# Shaping a nanobody against ClpS

A phenylalanine in a loop, just after a pair of aspartates, is the most distinctive residue of this site on the bacterial ATP-dependent Clp protease adapter protein ClpS.

Target sequence: MSGNNDRREDGSLLTRKRSKTRRPSRFKVLLHNDDFTSMEFVVAVLQQIFHMEGGRATQVMLQVHNTGIGVAGIYPHSIAETKVTQVLSAARRSEHPLQCSMEPE

Starting nanobody sequence: QLQLVESGGGLVQAGGSLRLSCTASGSADGMGWFRQGPGKEREFVAVIRVRSGSTYYVDSVKGRFTISRDNAKNTLYLQMNSLKSEDTAVYYCAAAVRSGSIVEKYWGKGTRVTVSS

Predicted complex (target, then binder):
Amino acid sequence: MSGNNDRREDGSLLTRKRSKTRRPSRFKVLLHNDDFTSMEFVVAVLQQIFHMEGGRATQVMLQVHNTGIGVAGIYPHSIAETKVTQVLSAARRSEHPLQCSMEPE
Amino acid sequence: QLQLVESGGGLVQAGGSLRLSCTASGSADGMGWFRQGPGKEREFVAVIRVRSGSTYYVDSVKGRFTISRDNAKNTLYLQMNSLKSEDTAVYYCAAAVRSGSIVEKYWGKGTRVTVSS
């Protein structure tokens, strides 16, 4: 199944250049490939912590595996921090070196 | 079969330093150090992605340990500084080889590190 496309809200680079809009700061939550964390664990993290459906979770996991980094979600600052903490805690408990970070959108 | 040979373990006083080495017989996509303390499960210590050089550490060693690799020698290192008694463990070199969607892991025999007070 080719459900690789979560709808990026933008979806179009043809949107004209425009002045800066005022929006709350949002942060990407990123998973980083380390080549030791199992694909099953990454999918489980995406489903359980980020509430992704299985097909989308698999696509994001493959992006992490193949490109080194994948976006697990985009959230306001406090929620992004919570997601990062949840991922790192789950990884430590399961003895996986999975790394998770956040950065401005 | 990928073979991994560790060296550099030993007895060291708390606050001291030690450098572990691991020579691999072939190519891997990721390499790392894992450790198993007395009565504990094996845990990762530090990993490095071979192509990008990206590194990741368990929180308890950040700022004290540095993983590095000499590509020409196919050798992985772990520089361990400011050692604590909690760092006492058998340290295992590990390699990960991607095979499609599967990650195959290979392990060395381990080298013992004992940190005395």

Numbering runs sequentially along each chain, not by an antibody scheme. That phenylalanine is the target's F36, and the starting binder meets it with F34, V47, A94, A96 and K105. Structures and outcomes alike come from a computer model's assessment of the interface, with nothing measured in a lab.

Each mutant makes one replacement in the binder and is compared with the baseline, the best design so far. A replacement is carried forward only if it improves on that baseline.

## 1. Methionine at 96

What does A to M at position 96 do?

Result: The mutant is predicted to bind much more weakly. Binder A96 rests against target D35 and F36, whereas with methionine the model finds no reliable binding arrangement. The longer side chain probably lacks room.

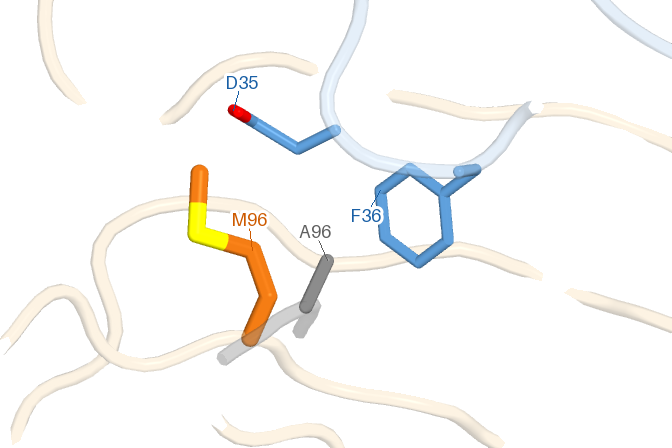
A to M at position 96 beside target D35 and F36, with the old side chain gray, the new one orange and target residues blue. Throughout, dashed lines are the polar contacts of just the one model drawn; only those that persist from model to model count as bonds in the text.

## 2. Serine at 104

How does E to S at position 104 fare?

Result: Predicted binding is about the same. Neither side chain keeps a contact with the target, so the negative charge here appears dispensable.

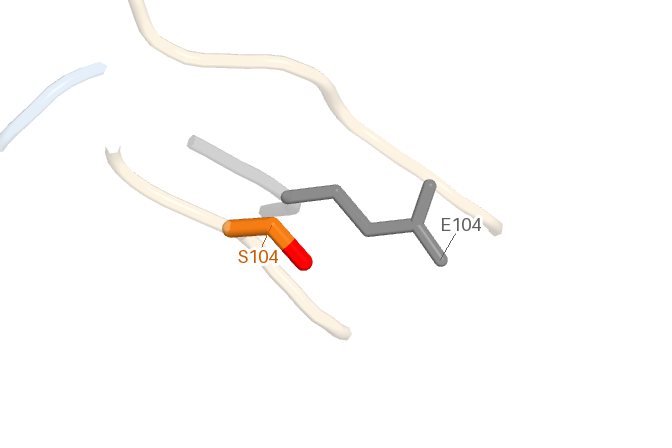
E to S at position 104, with no target residue close enough to draw.

## 3. Lysine at 103

What follows from V to K at position 103?

Result: The mutant is predicted to bind about as tightly as the baseline. Valine only grazes target D35 and H65. Lysine lies against both and target M39, and hydrogen-bonds to target N33 and the T37 backbone. The cost of confining a flexible, charged side chain may offset these added contacts.

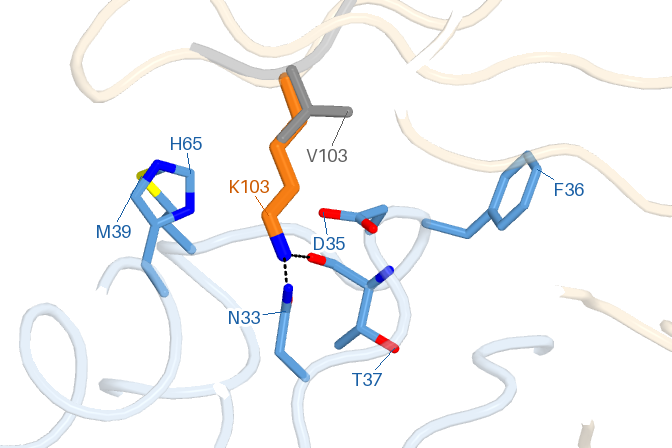
V to K at position 103, with target N33, D35, F36, T37, M39 and H65.

## 4. Asparagine at 96

What is the effect of A to N at position 96?

Result: Much weaker binding is predicted. Alanine's fit against target D35 and F36 gives way to an uncertain placement of the nanobody. Asparagine is shorter and more polar than methionine, so their shared problem is probably being larger than alanine.

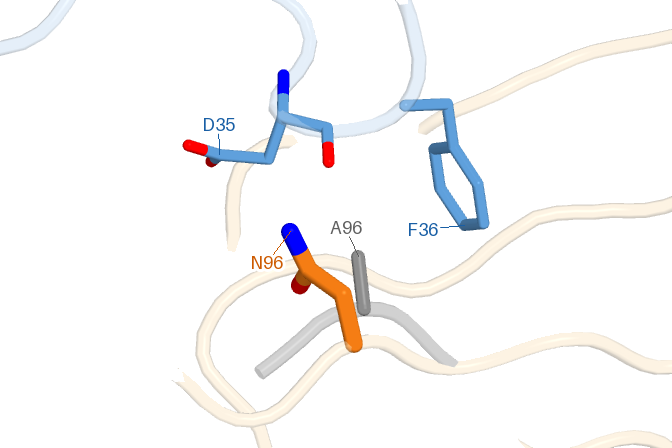
A to N at position 96, laid onto the baseline's pose, with target D35 and F36.

## 5. Arginine at 32

What happens with G to R at position 32?

Result: This mutant is predicted to bind far more weakly. Glycine just brushes target F36, and arginine leaves no dependable model of the complex. A residue with little contact may matter because it leaves space for the target.

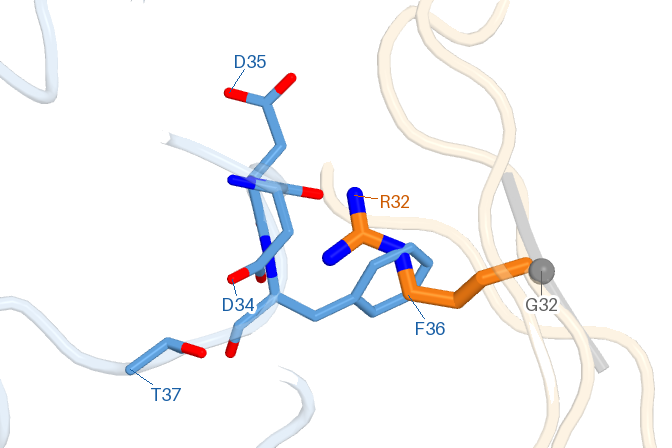
G to R at position 32, laid onto the baseline's pose, with target D34, D35, F36 and T37.

## 6. Leucine at 96

How does A to L at position 96 compare?

Result: The nanobody is predicted to bind more weakly, though the drop is smaller than with methionine or asparagine. Alanine nestles against target D35 and F36, while the leucine mutant cannot be placed with confidence. Hydrophobic character apparently does not make up for extra bulk.

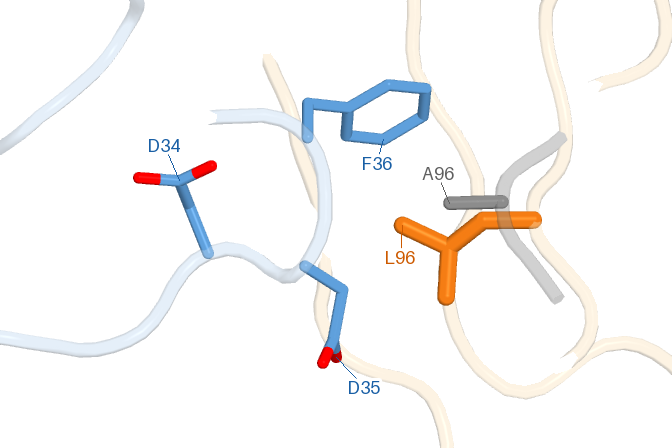
A to L at position 96, laid onto the baseline's pose, with target D34, D35 and F36.

## 7. Phenylalanine at 47

What does V to F at position 47 do?

Result: Predicted binding is weaker. Valine offers a compact nonpolar surface to target F36 and P97, and with phenylalanine the binding arrangement becomes uncertain. Aromatic rings often pair well, but this one probably crowds a space that valine already fills.

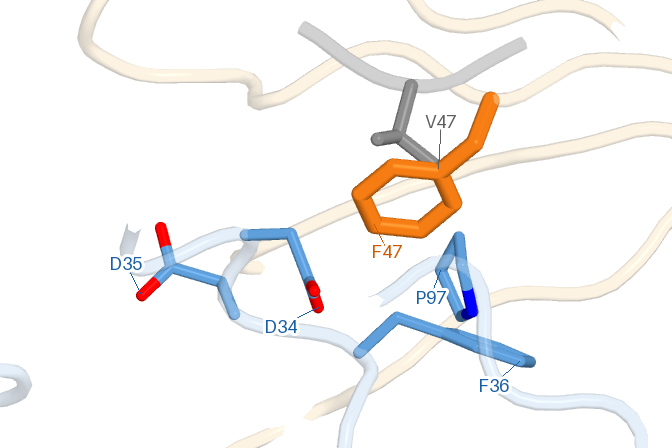
V to F at position 47, with target D34, D35, F36 and P97.

## 8. Phenylalanine at 31

What comes of M to F at position 31?

Result: Predicted binding hardly changes. Both side chains only skim target F36, so the new ring seems to add little useful contact.

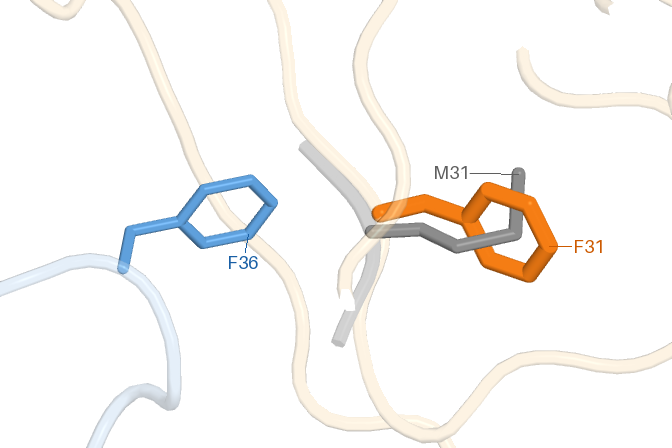
M to F at position 31, with target F36.

## 9. Threonine at 102

How does I to T at position 102 fare?

Result: The mutant is predicted to bind more tightly and becomes the baseline. Neither isoleucine nor the smaller, more polar threonine touches the target consistently, so the contacts do not explain the gain.

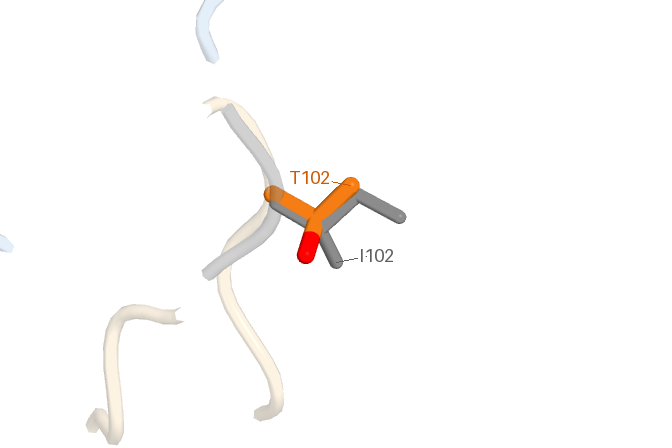
I to T at position 102, with no target residue close enough to draw.

## 10. Methionine at 105

What is the effect of K to M at position 105?

Result: The nanobody is predicted to bind much more weakly. Lysine lies against target F36 and hydrogen-bonds to its backbone, while the mutant has no trustworthy pose. Methionine keeps a long, flexible chain but lacks the charged hydrogen-bond donor, which suggests that the tip matters.

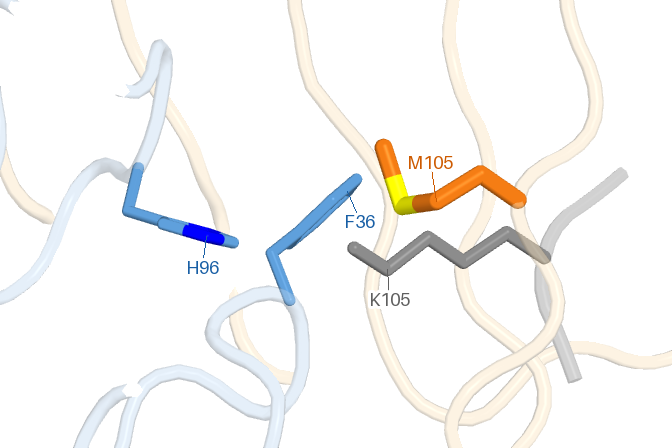
K to M at position 105, with target F36 and H96.

## 11. Tyrosine at 100

What happens with G to Y at position 100?

Result: Predicted binding stays level. In the current baseline glycine makes only glancing contact with target H65, and tyrosine settles against target N66 instead. There appears to be room for a ring, but little benefit.

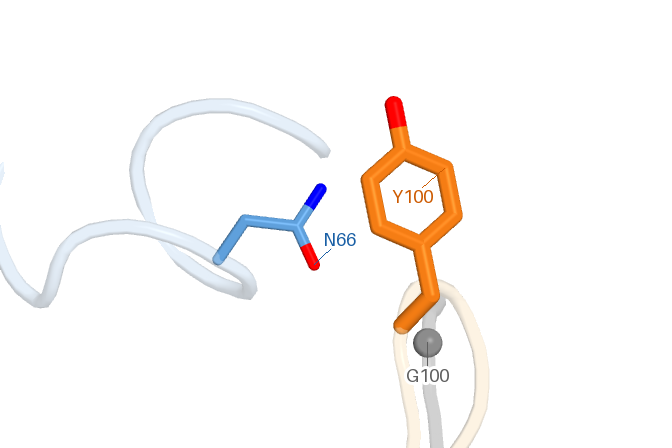
G to Y at position 100, with the old binder laid onto the new pose beside target N66.

## 12. Arginine at 32

What does G to R at position 32 do now that the baseline carries T102?

Result: Again the mutant is predicted to bind far more weakly. Glycine's light touch on target F36 gives way to an unreliable complex. Binder T102 does not seem to relieve the likely crowding.

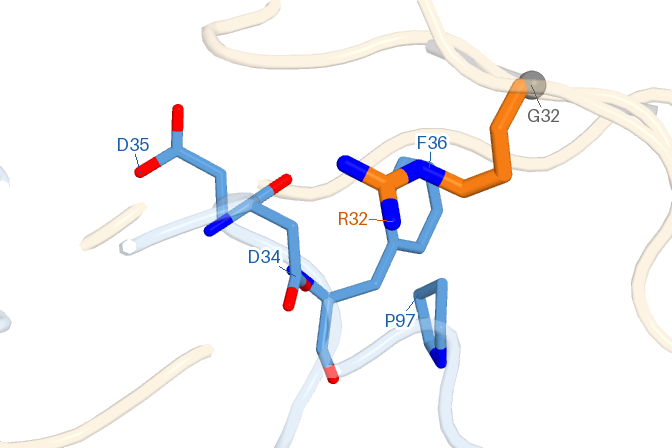
G to R at position 32, laid onto the baseline's pose, with target D34, D35, F36 and P97.

## 13. Arginine at 105

What follows from K to R at position 105?

Result: This mutant is predicted to bind much more tightly, and R105 joins T102 in the baseline. Arginine keeps lysine's packing and backbone hydrogen bond with target F36, and adds hydrogen bonds to target H96 and the E95 backbone. Its broad guanidinium group can donate in several directions, which probably lets it bridge these target loops.

Elsewhere, binder D29 and R49 gain packing against target D35, and binder R42 against target E95. Binder E41 also no longer sits near the like charge of target E95. These shifts may contribute.

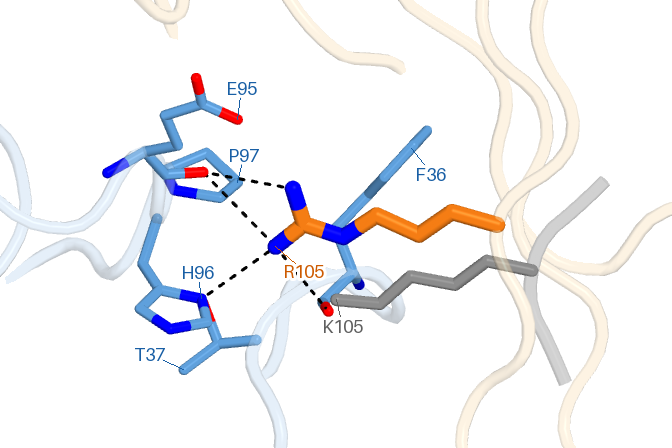
K to R at position 105, with target F36, T37, E95, H96 and P97.

## 14. Arginine at 54

How does S to R at position 54 compare?

Result: The prediction is for essentially unchanged binding. Neither residue holds a contact with the target, so the added positive charge apparently finds no partner.

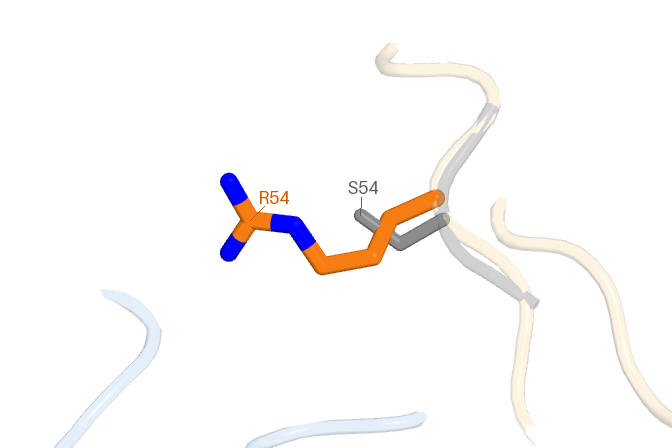
S to R at position 54, with no target residue close enough to draw.

## 15. Phenylalanine at 94

What comes of A to F at position 94?

Result: Far weaker binding is predicted. Alanine sits directly against target F36, and with phenylalanine no convincing arrangement emerges. The new ring probably takes up space that the target's ring needs.

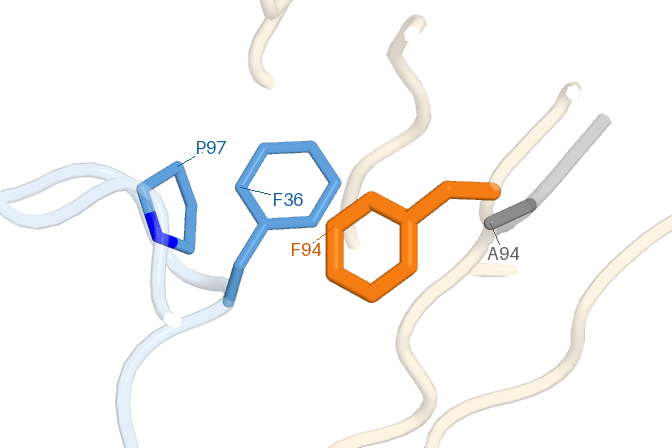
A to F at position 94, with target F36 and P97.

## 16. Lysine at 49

What does R to K at position 49 do?

Result: The mutant is predicted to bind more weakly. Arginine lies along target N33, D34 and D35 and forms a salt bridge with D35. Lysine keeps the packing and salt bridge at D35 but loses the rest, suggesting that arginine's broad shape counts alongside its charge.

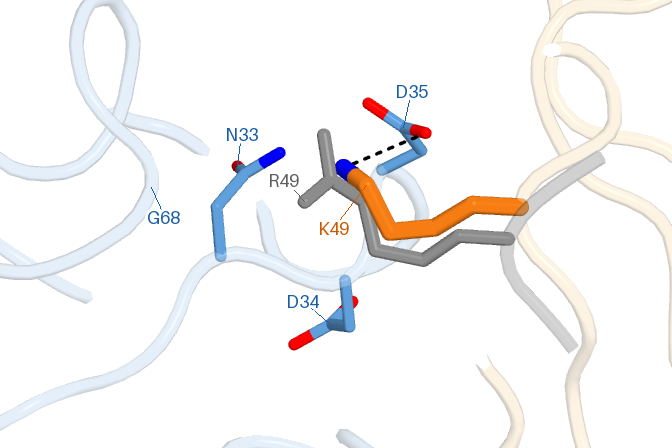
R to K at position 49, with target N33, D34, D35 and G68.

## 17. Lysine at 31

What is the effect of M to K at position 31?

Result: Predicted binding is much as before. Lysine, like methionine, scarcely reaches target F36. With aromatic and charged replacements both tolerated, this side chain seems to matter little to the interface.

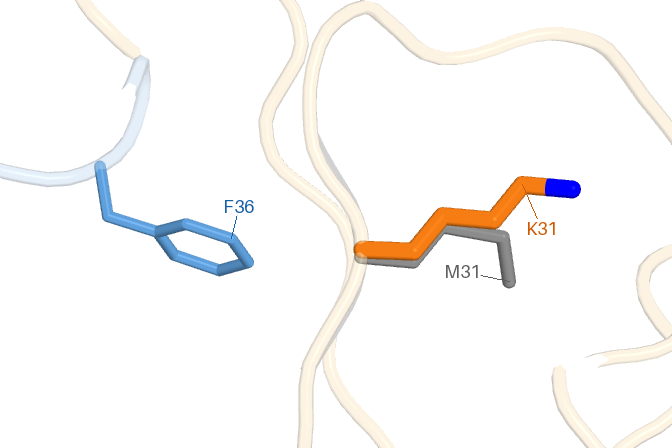
M to K at position 31, with target F36.

## 18. Lysine at 98

How does R to K at position 98 fare?

Result: The nanobody is predicted to bind about equally well. Lysine preserves arginine's salt bridge with target D35 and its hydrogen bond and packing with target H65, and also rests against D35. Unlike at binder position 49, the existing contacts survive, which probably explains the tolerance.

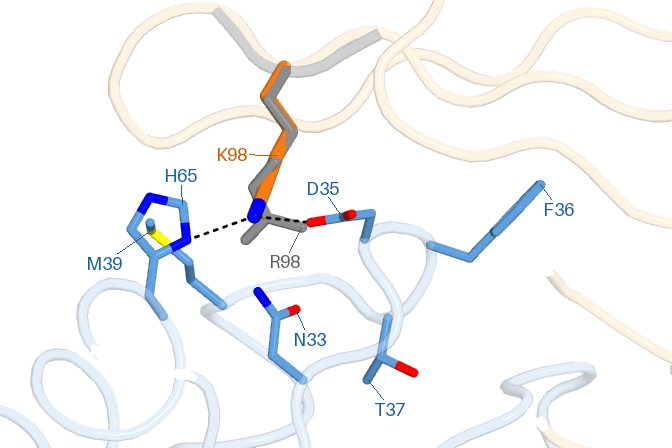
R to K at position 98, with target N33, D35, F36, T37, M39 and H65.

## 19. Threonine at 103

What happens with V to T at position 103?

Result: The mutant is predicted to bind more tightly, and T103 is carried forward. In this baseline valine lies against target F36, as does the similarly shaped threonine. Binder R98 gains a hydrogen bond to the target's T37 backbone, so the benefit may be indirect, through the positioning of the binder's loop.

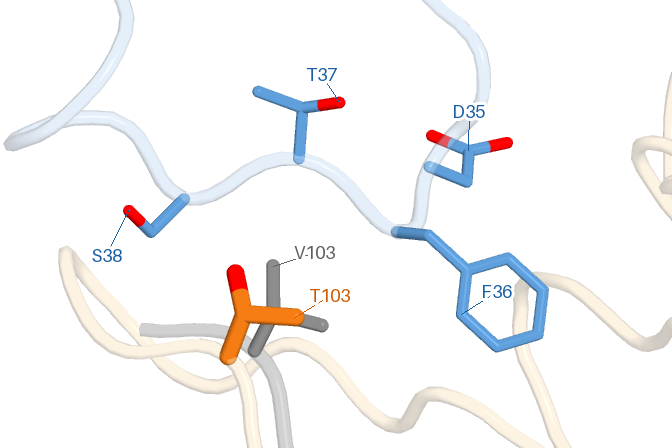
V to T at position 103, with target D35, F36, T37 and S38.

## The best design

The best design combines I to T at position 102, V to T at position 103 and K to R at position 105. It is predicted to bind much more tightly than the starting nanobody, and its interface is modelled with confidence.

Final sequence: QLQLVESGGGLVQAGGSLRLSCTASGSADGMGWFRQGPGKEREFVAVIRVRSGSTYYVDSVKGRFTISRDNAKNTLYLQMNSLKSEDTAVYYCAAAVRSGSTTERYWGKGTRVTVSS

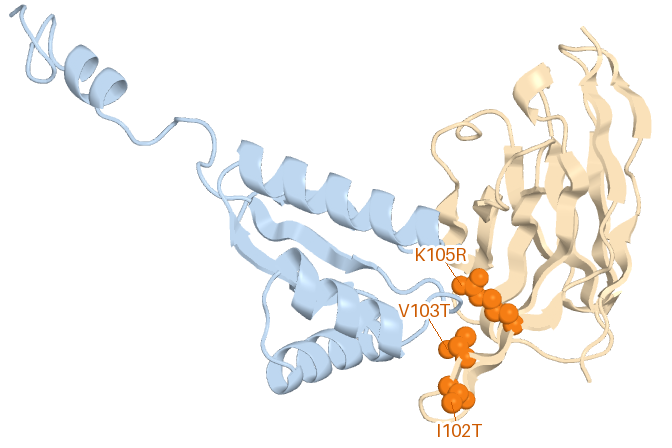
The whole final complex, with the target pale blue, the binder pale orange and the side chains that differ from the start as orange spheres.

## What ClpS wants from a binder

The predictions favor a close-fitting pocket around target F36, lined by binder F34, V47, A94, A96, T103 and R105. They prefer small residues in and beside it: glycine at 32, valine at 47 and alanine at 94 and 96.

Around that pocket, they favor arginine at binder position 105, hydrogen-bonding to target H96 and the F36 and E95 backbones, and at 49, spanning target N33 to D35. Either arginine or lysine serves at 98, facing target D35 and H65. Threonine is preferred at 102 and 103, for less certain reasons. The modelled interface also includes salt bridges from binder R42 to target E95 and binder D59 to target R92, plus packing by binder D29, F44 and Y56, though no mutant tests these.

The predictions argue against adding bulk to the pocket, removing the charged donor at binder position 105, or using lysine at 49. The replacements tried at 31, 54, 100 and 104 make little difference, and lysine at 103 shows that extra contacts alone need not tighten predicted binding.